Biochemist: The target is the endoribonuclease YoeB, and the binder is a 93-residue minibinder.

Target sequence: MKTVFSEEGWEDYTSWAESDRKVVKRINRLVKEIKSEPFTGIGKPEPLKGPLSGWWSRRIDDEHRLVYRVRDDVLGIIQAHGHYGG

Starting binder: QDKGYEWFLIEDKANGQFILEPRRVNPNYRGPIFAPILIPLNVSEKVKAAMEKLVAQKTIADQKKALEELKAVLRAEGPPFFFVFDPEEYDDQ

Co-folded model of the target and the binder:
């Protein structure tokens, strides 16, 4: 399963790689779990609604979420910092 | 010229996309500065020219500048583009 990042998701991920290796390791673990079981597992996977319908979130920590979609054997990541919309 | 990256433009017709791929020139060079970029085939000649400009650059600084110009053109025209990176490749291995 190929992993791709939007521009925003890539900026979030690379920023963590420069500032906090624990967060990077957590994101990497989440990615591994998503590739095995896309919609169940660690980080309380939840489907998103509204503008992000079809996308999912998992918890990186209390403040931050990984926002992703699995489609056609591709894992797409659009956010890895903060909360998705209010 | 054993430092930095060379960029390659690959046409992936099966998936309807260009792959703009950085390859490390020196395998001991550390730090991922760049990632492969997926860009739709049906882009303007301005986008294609920006991709070719990036491929022509030799230094990391010039490649970064050309990449920012490419991203600006892509944003202005609106096609989706994506960065390919597998976190499992960097996790302890």
């Amino acid at each position: 399963m190929k992993t791709v990042f939007s521009e925003e998701g890539w900026e979030d991920y690379t920023s963590w790689a420069e500032s906090d290796r624990k967060v990077v390791k957590r994101i990497n673990r989440l990615v591994k779990e998503i590739k095995s079981e896309p919609f169940t597992g660690i980080g309380k996977p939840e489907p998103l609604k509204g503008p992000l319908s079809g996308w999912w979130s998992r918890r990186i920590d209390d403040e931050h979420r990984l926002v992703y979609r699995v489609r056609d054997d591709v894992l797409g990541i659009i956010q890895a910092h903060g909360h998705y919309g209010g | 010229q054993d430092k930095g990256y060379e960029w390659f433009l690959i046409e992936d017709k099966a998936n309807g996309q260009f792959i703009l791929e950085p390859r490390r020139v020196n395998p001991n060079y550390r730090g991922p500065i760049f990632a492969p970029i997926l860009i739709p085939l049906n882009v303007s000649e301005k986008v294609k020219a920006a991709m070719e400009k990036l491929v022509a650059q030799k230094t990391i600084a010039d490649q970064k500048k050309a990449l920012e110009e490419l991203k600006a053109v892509l944003r202005a025209e609106g096609p989706p583009f994506f960065f390919v990176f597998d976190p499992e490749e960097y996790d302890d291995q």

What does the site look like?

Structural biologist: It combines a strand, YoeB's Lys2 to Phe5, with helical surfaces bearing aromatic Trp10 and Tyr13, acidic Glu7 and Glu11, and, further along, Asn28, Val31 and Lys35. All the structures and outcomes here are computed, and none has been confirmed by experiment.

Biochemist: The binder's Phe82 rests on target Val4 and Phe5, and its Glu88 forms a salt bridge with target Lys35. With Phe82→Leu + Glu88→Phe, would the complex be more or less stable?

Structural biologist: Far less stable in the prediction, with no reliable binding arrangement. Reduced packing or the lost charge pair could be responsible. The starting design remains the running best.

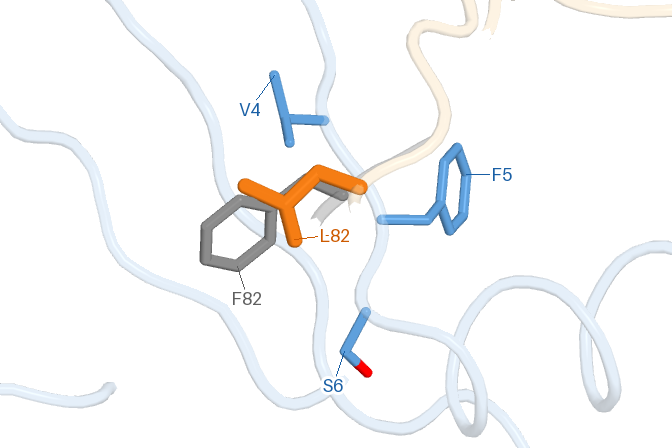
Phe82→Leu near target Val4, Phe5 and Ser6, with the old side chain gray, the new one orange and target residues blue. Throughout, dashed lines are the polar contacts of just the one model drawn; some don't hold up in repeat predictions, and the text doesn't count them.

Biochemist: Binder Arg75 and Phe81 both meet target Glu7, through a salt bridge and packing respectively. How would you characterise Arg75→Ile + Phe81→Leu?

Structural biologist: Predicted binding is severely impaired, and the binder cannot be placed with confidence. Isoleucine cannot pair with a carboxylate, which may matter, but so may the missing ring.

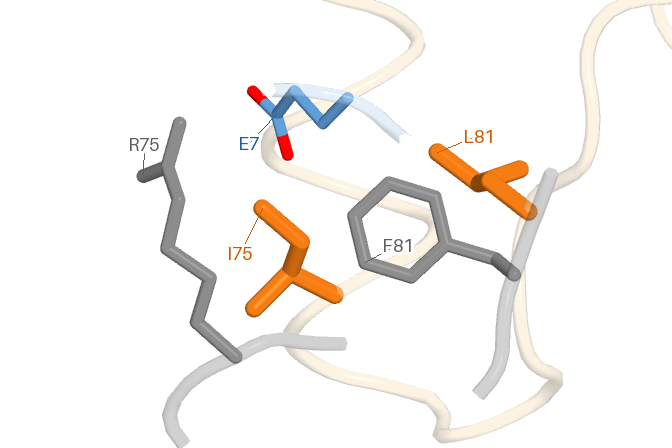
Arg75→Ile + Phe81→Leu beside target Glu7.

Biochemist: Phe34, in a binder loop, makes no lasting target contact. Does Phe34→Met make this a weaker binder?

Structural biologist: No, it is predicted to be stronger, and it becomes the running best. Met34 has no lasting contact either, but neighbouring Ile33 now meets target Trp10, while binder Phe82 eases off target Val4. Any benefit seems indirect, perhaps through how the loop settles.

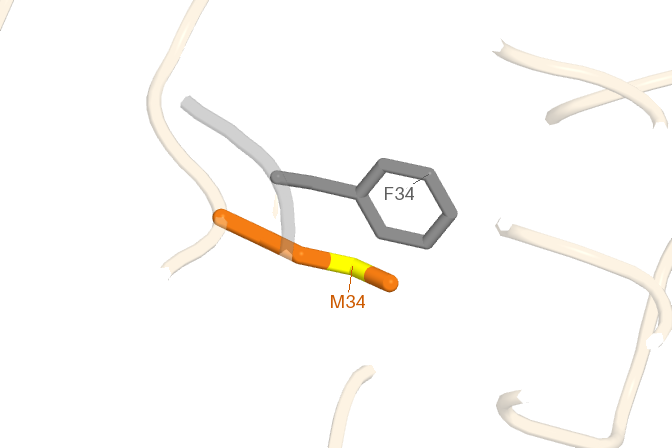
Phe34→Met, with no target residue near enough to draw.

Biochemist: Asp2→Asn + Met34→Phe changes two binder loop residues, neither steadily touching YoeB. How does that mutant compare with the running best?

Structural biologist: It is expected to bind about as well, so Met34 stays. Neither new residue engages the target, though binder Phe82 regains target Val4. Restoring phenylalanine costs nothing evident alongside Asn2, which cautions against calling methionine essential.

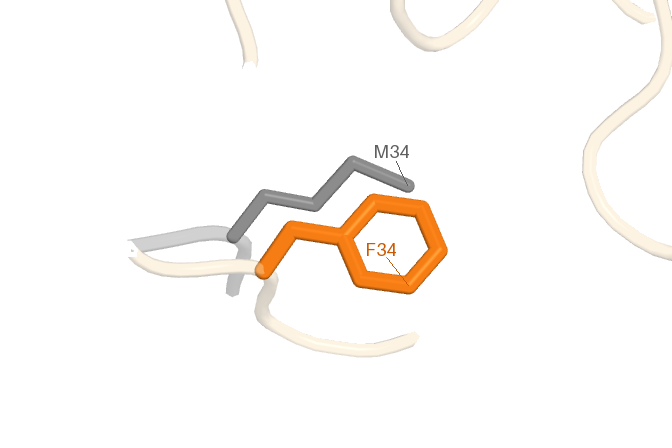
Met34→Phe, with no target residue within drawing range.

Biochemist: Ala35, in a binder loop, lies against target Trp10. Would Ala35→Tyr make the complex more or less stable?

Structural biologist: Much less stable, as modelled, with no convincing docked arrangement. Alanine's methyl group probably occupies a space beside the indole that is too tight for a tyrosine ring.

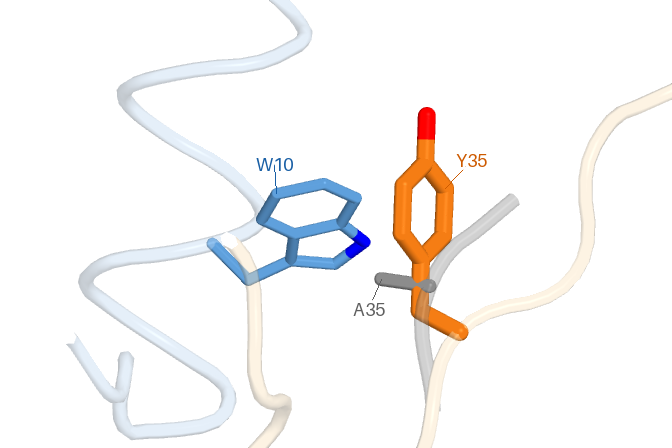
Ala35→Tyr beside target Trp10.

Biochemist: On a binder strand, Phe83 makes a backbone hydrogen bond with target Phe5 and touches target Glu7 and Trp10. Binder Phe85 bonds likewise with target Thr3 and nestles among target Phe5, Trp10 and Tyr13. What is the outcome of Phe83→Leu + Phe85→His?

Structural biologist: Computed binding is essentially unchanged, and the running best stands. Both backbone bonds survive. Target Trp10 loses binder positions 33, 35 and 83, His85 misses target Tyr13, and binder Lys71 loses its salt bridge to target Glu11. Binder Phe82 gains target Val4, Ser6 and Ile78, which may compensate.

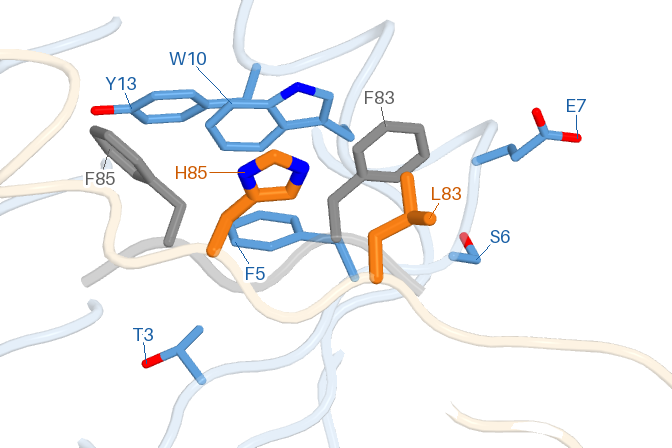
Phe83→Leu + Phe85→His among target Thr3, Phe5, Glu7, Trp10 and Tyr13.

Biochemist: In the running best, Phe82 only grazes target Val4, Phe5 and Ser6, while the binder's Phe85 sits in that aromatic cluster. Does Phe82→Met + Phe85→Val weaken binding?

Structural biologist: Yes, greatly, according to the prediction, which offers no dependable complex. I suspect the lost ring at 85, though this pair alone cannot separate the replacements.

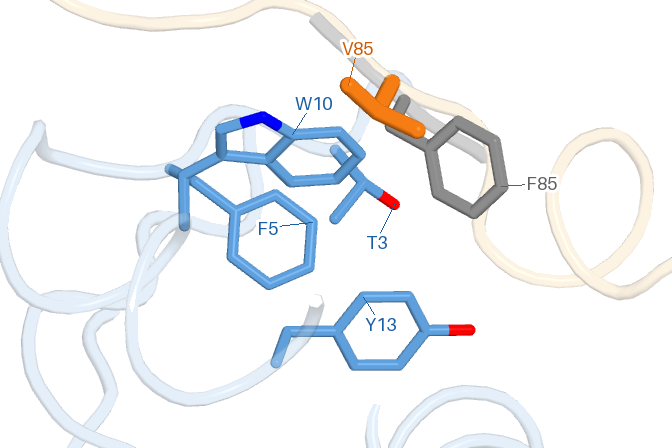
Phe85→Val from the double mutant, near target Thr3, Phe5, Trp10 and Tyr13.

Biochemist: How does Phe85→Val alone, facing target Phe5, Trp10 and Tyr13, compare with the running best?

Structural biologist: It is predicted to bind far more weakly, again without a trustworthy placement, so this replacement is enough to do the damage. Short, branched valine probably cannot reach across the aromatic surface as phenylalanine does, or as histidine's flat ring partly does.

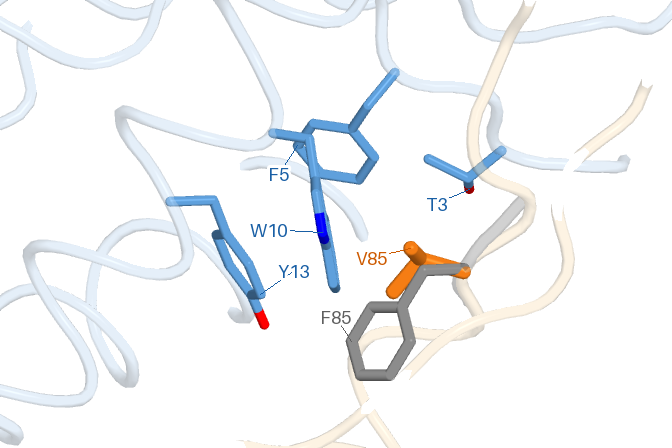
Phe85→Val alone, near target Thr3, Phe5, Trp10 and Tyr13.

Biochemist: Glu88, in a binder helix, pairs with target Lys35. Would the complex be more or less stable with Glu88→Leu?

Structural biologist: About equally stable in the model, so it is not carried forward. Leu88 lies against target Lys32 and Lys35. Packing along their hydrocarbon stems may offset the salt bridge, which appears dispensable.

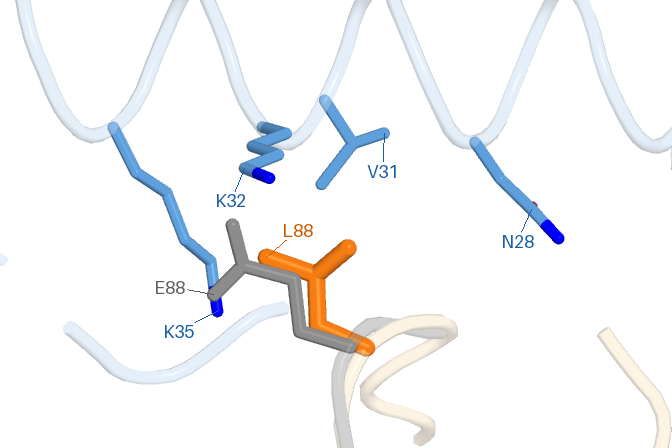
Glu88→Leu near target Asn28, Val31, Lys32 and Lys35.

Biochemist: Binder Asp86, in a loop, also pairs with target Lys35, and binder Phe83 covers target Glu7 and Trp10. How would you characterise Phe83→Asp + Asp86→Tyr?

Structural biologist: Modelled binding is badly impaired, and no clear arrangement emerges. Asp83 would put negative charge near target Glu7 and remove hydrophobic cover, while Tyr86 gives up a charge pair. Either could contribute.

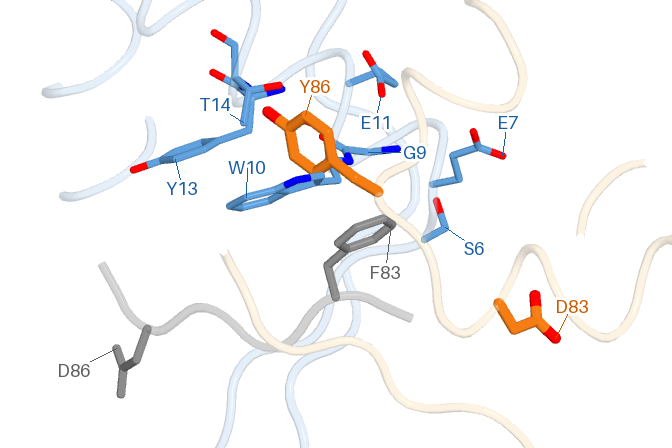
Phe83→Asp + Asp86→Tyr laid onto the earlier design's pose, near target Glu7, Trp10, Glu11 and Tyr13.

Biochemist: Asp91, in a binder helix, hydrogen-bonds to target Asn28. Does Phe83→Ala + Asp91→His, which also replaces the ring on target Glu7 and Trp10, give a weaker binder?

Structural biologist: Yes, a far weaker one is predicted, with its position on YoeB uncertain. Alanine probably leaves a gap, and histidine may not preserve the hydrogen bond, but their shares are unresolved.

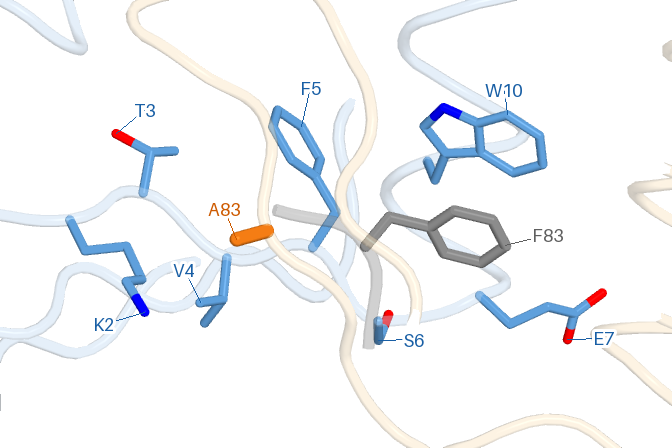
Phe83→Ala near target Lys2 through Glu7 and Trp10.

Biochemist: Binder Val84 brushes target Thr3 and Val4, and binder Pro87 sits against target Thr3, Asn28 and Val31. How does Val84→Tyr + Pro87→Tyr compare with the running best?

Structural biologist: Its expected binding is much weaker, with no credible complex to inspect. Two bulky rings may crowd the interface, and removing proline may also loosen the start of its helix.

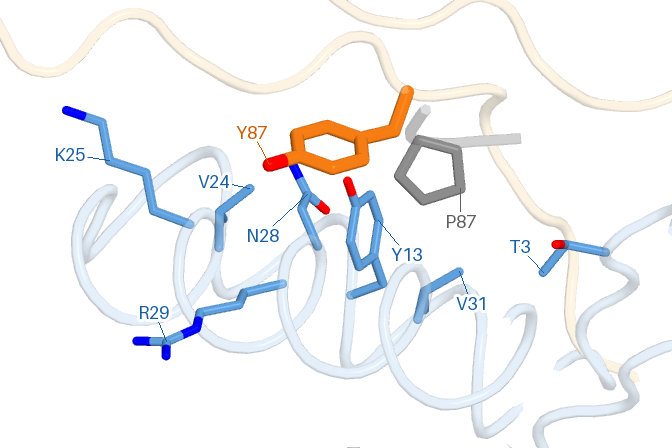
Pro87→Tyr laid onto the earlier design's pose, near target Thr3, Tyr13, Asn28 and Val31.

Biochemist: Ala14, in a binder loop, has no persistent target contact. Would Ala14→Lys raise or lower the complex's stability?

Structural biologist: Computed stability is about the same, and alanine stays. The lysine finds no steady partner on YoeB either, so its charge probably has little bearing on the interface.

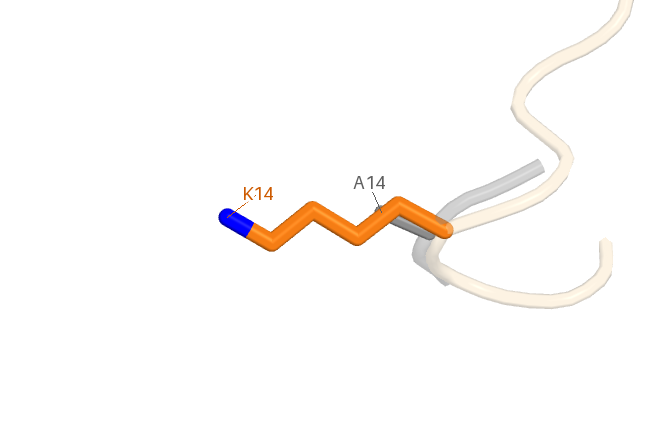
Ala14→Lys, with no target residue close enough to show.

Biochemist: Back to binder Phe83, on target Glu7 and Trp10, and binder Glu88, paired with target Lys35. What is the outcome of Phe83→His + Glu88→Asp?

Structural biologist: Predicted binding is impaired. His83 keeps the backbone bond, still touches target Trp10 and hydrogen-bonds to target Glu7, while Asp88 retains the salt bridge. Binder Lys71 switches from target Glu11 to Glu7, and binder Ile33 leaves target Trp10. Position 83 may prefer a nonpolar side chain, although the shorter Asp88 could share the blame.

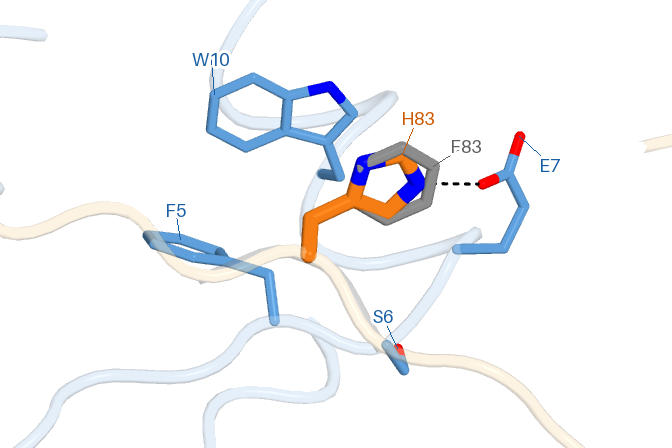
Phe83→His near target Phe5, Ser6, Glu7 and Trp10.

Biochemist: Does Phe83→Tyr alone, at that same spot on target Glu7 and Trp10, weaken the binder?

Structural biologist: Yes, it is modelled as weaker. Tyr83 keeps the same packing partners and backbone bond, so the contacts do not explain it. A cost for partly burying the hydroxyl would fit a nonpolar preference.

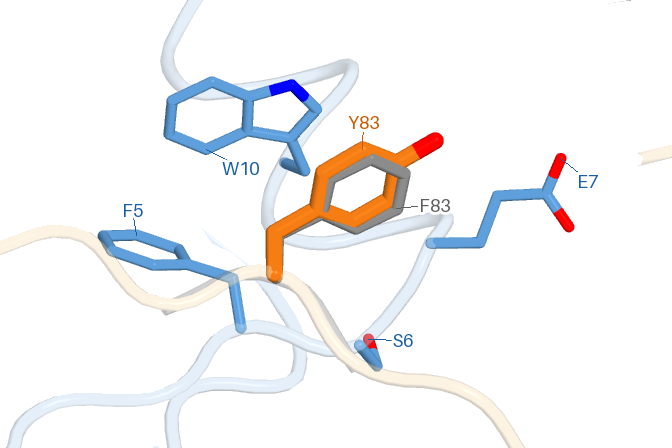
Phe83→Tyr near target Phe5, Ser6, Glu7 and Trp10.

Biochemist: Pro36 and Ile37 lie in a binder strand without steadily touching YoeB. How does Pro36→Asp + Ile37→Val compare with the running best?

Structural biologist: It is predicted to bind far more tightly, and becomes the running best. Neither new residue holds a target contact, but binder Ile33 now reaches target Tyr13 and Thr14, and binder Phe82 settles back onto target Val4. The pair may reshape the strand so that the preceding loop fits better, though neither replacement can be credited alone.

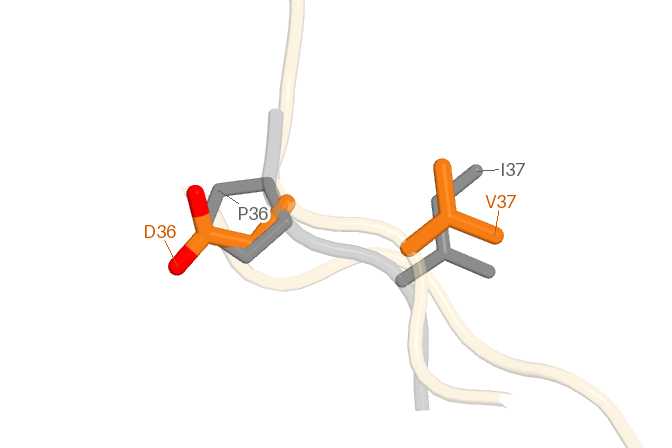
Pro36→Asp + Ile37→Val, with no target residue near enough to draw.

Biochemist: Which design is best overall?

Structural biologist: The one carrying Phe34→Met + Pro36→Asp + Ile37→Val. Its interface is confidently modelled, and its predicted binding is far better than the starting design's.

Final binder: QDKGYEWFLIEDKANGQFILEPRRVNPNYRGPIMADVLIPLNVSEKVKAAMEKLVAQKTIADQKKALEELKAVLRAEGPPFFFVFDPEEYDDQ

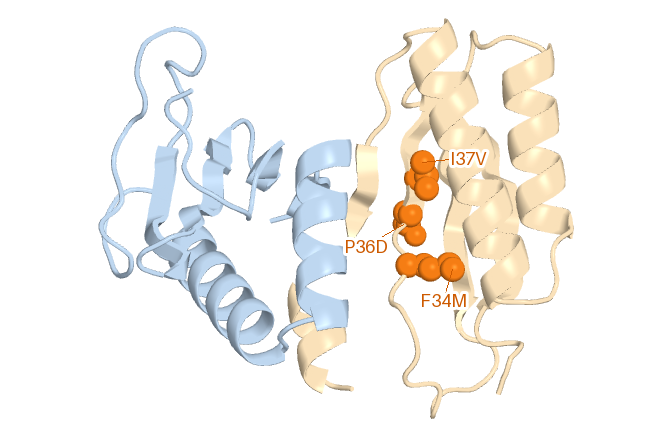
The final complex, with the target pale blue, the binder pale orange and side chains that differ from the start as orange spheres.

Biochemist: So what does this target want from a binder?

Structural biologist: The predictions favor a binder strand whose positions 83 and 85 pair with the backbone of target Phe5 and Thr3. They favor a sizeable nonpolar side chain at 83 and a flat ring at 85. Phenylalanine suits both, and leucine with histidine is tolerated as a pair. They also favor a small residue at binder position 35 and a hydrophobic Ile33 lying across target Trp10, Tyr13 and Thr14, a fit apparently tuned by nearby residues outside the interface.

Around that core, the favored binder keeps Arg75 and Phe81 on target Glu7, Lys71 on target Glu11, Phe82 and Val84 along the target strand, and compact Pro87 and hydrogen-bonding Asp91 at target Asn28, though no single replacement isolates their worth. Binder position 88 accepts glutamate or leucine. The predictions argue against tyrosine at 35 or 83 and valine at 85 and, less certainly because the evidence comes from double mutants, against tiny, polar or acidic residues at 83 and bulky rings at 84 and 87.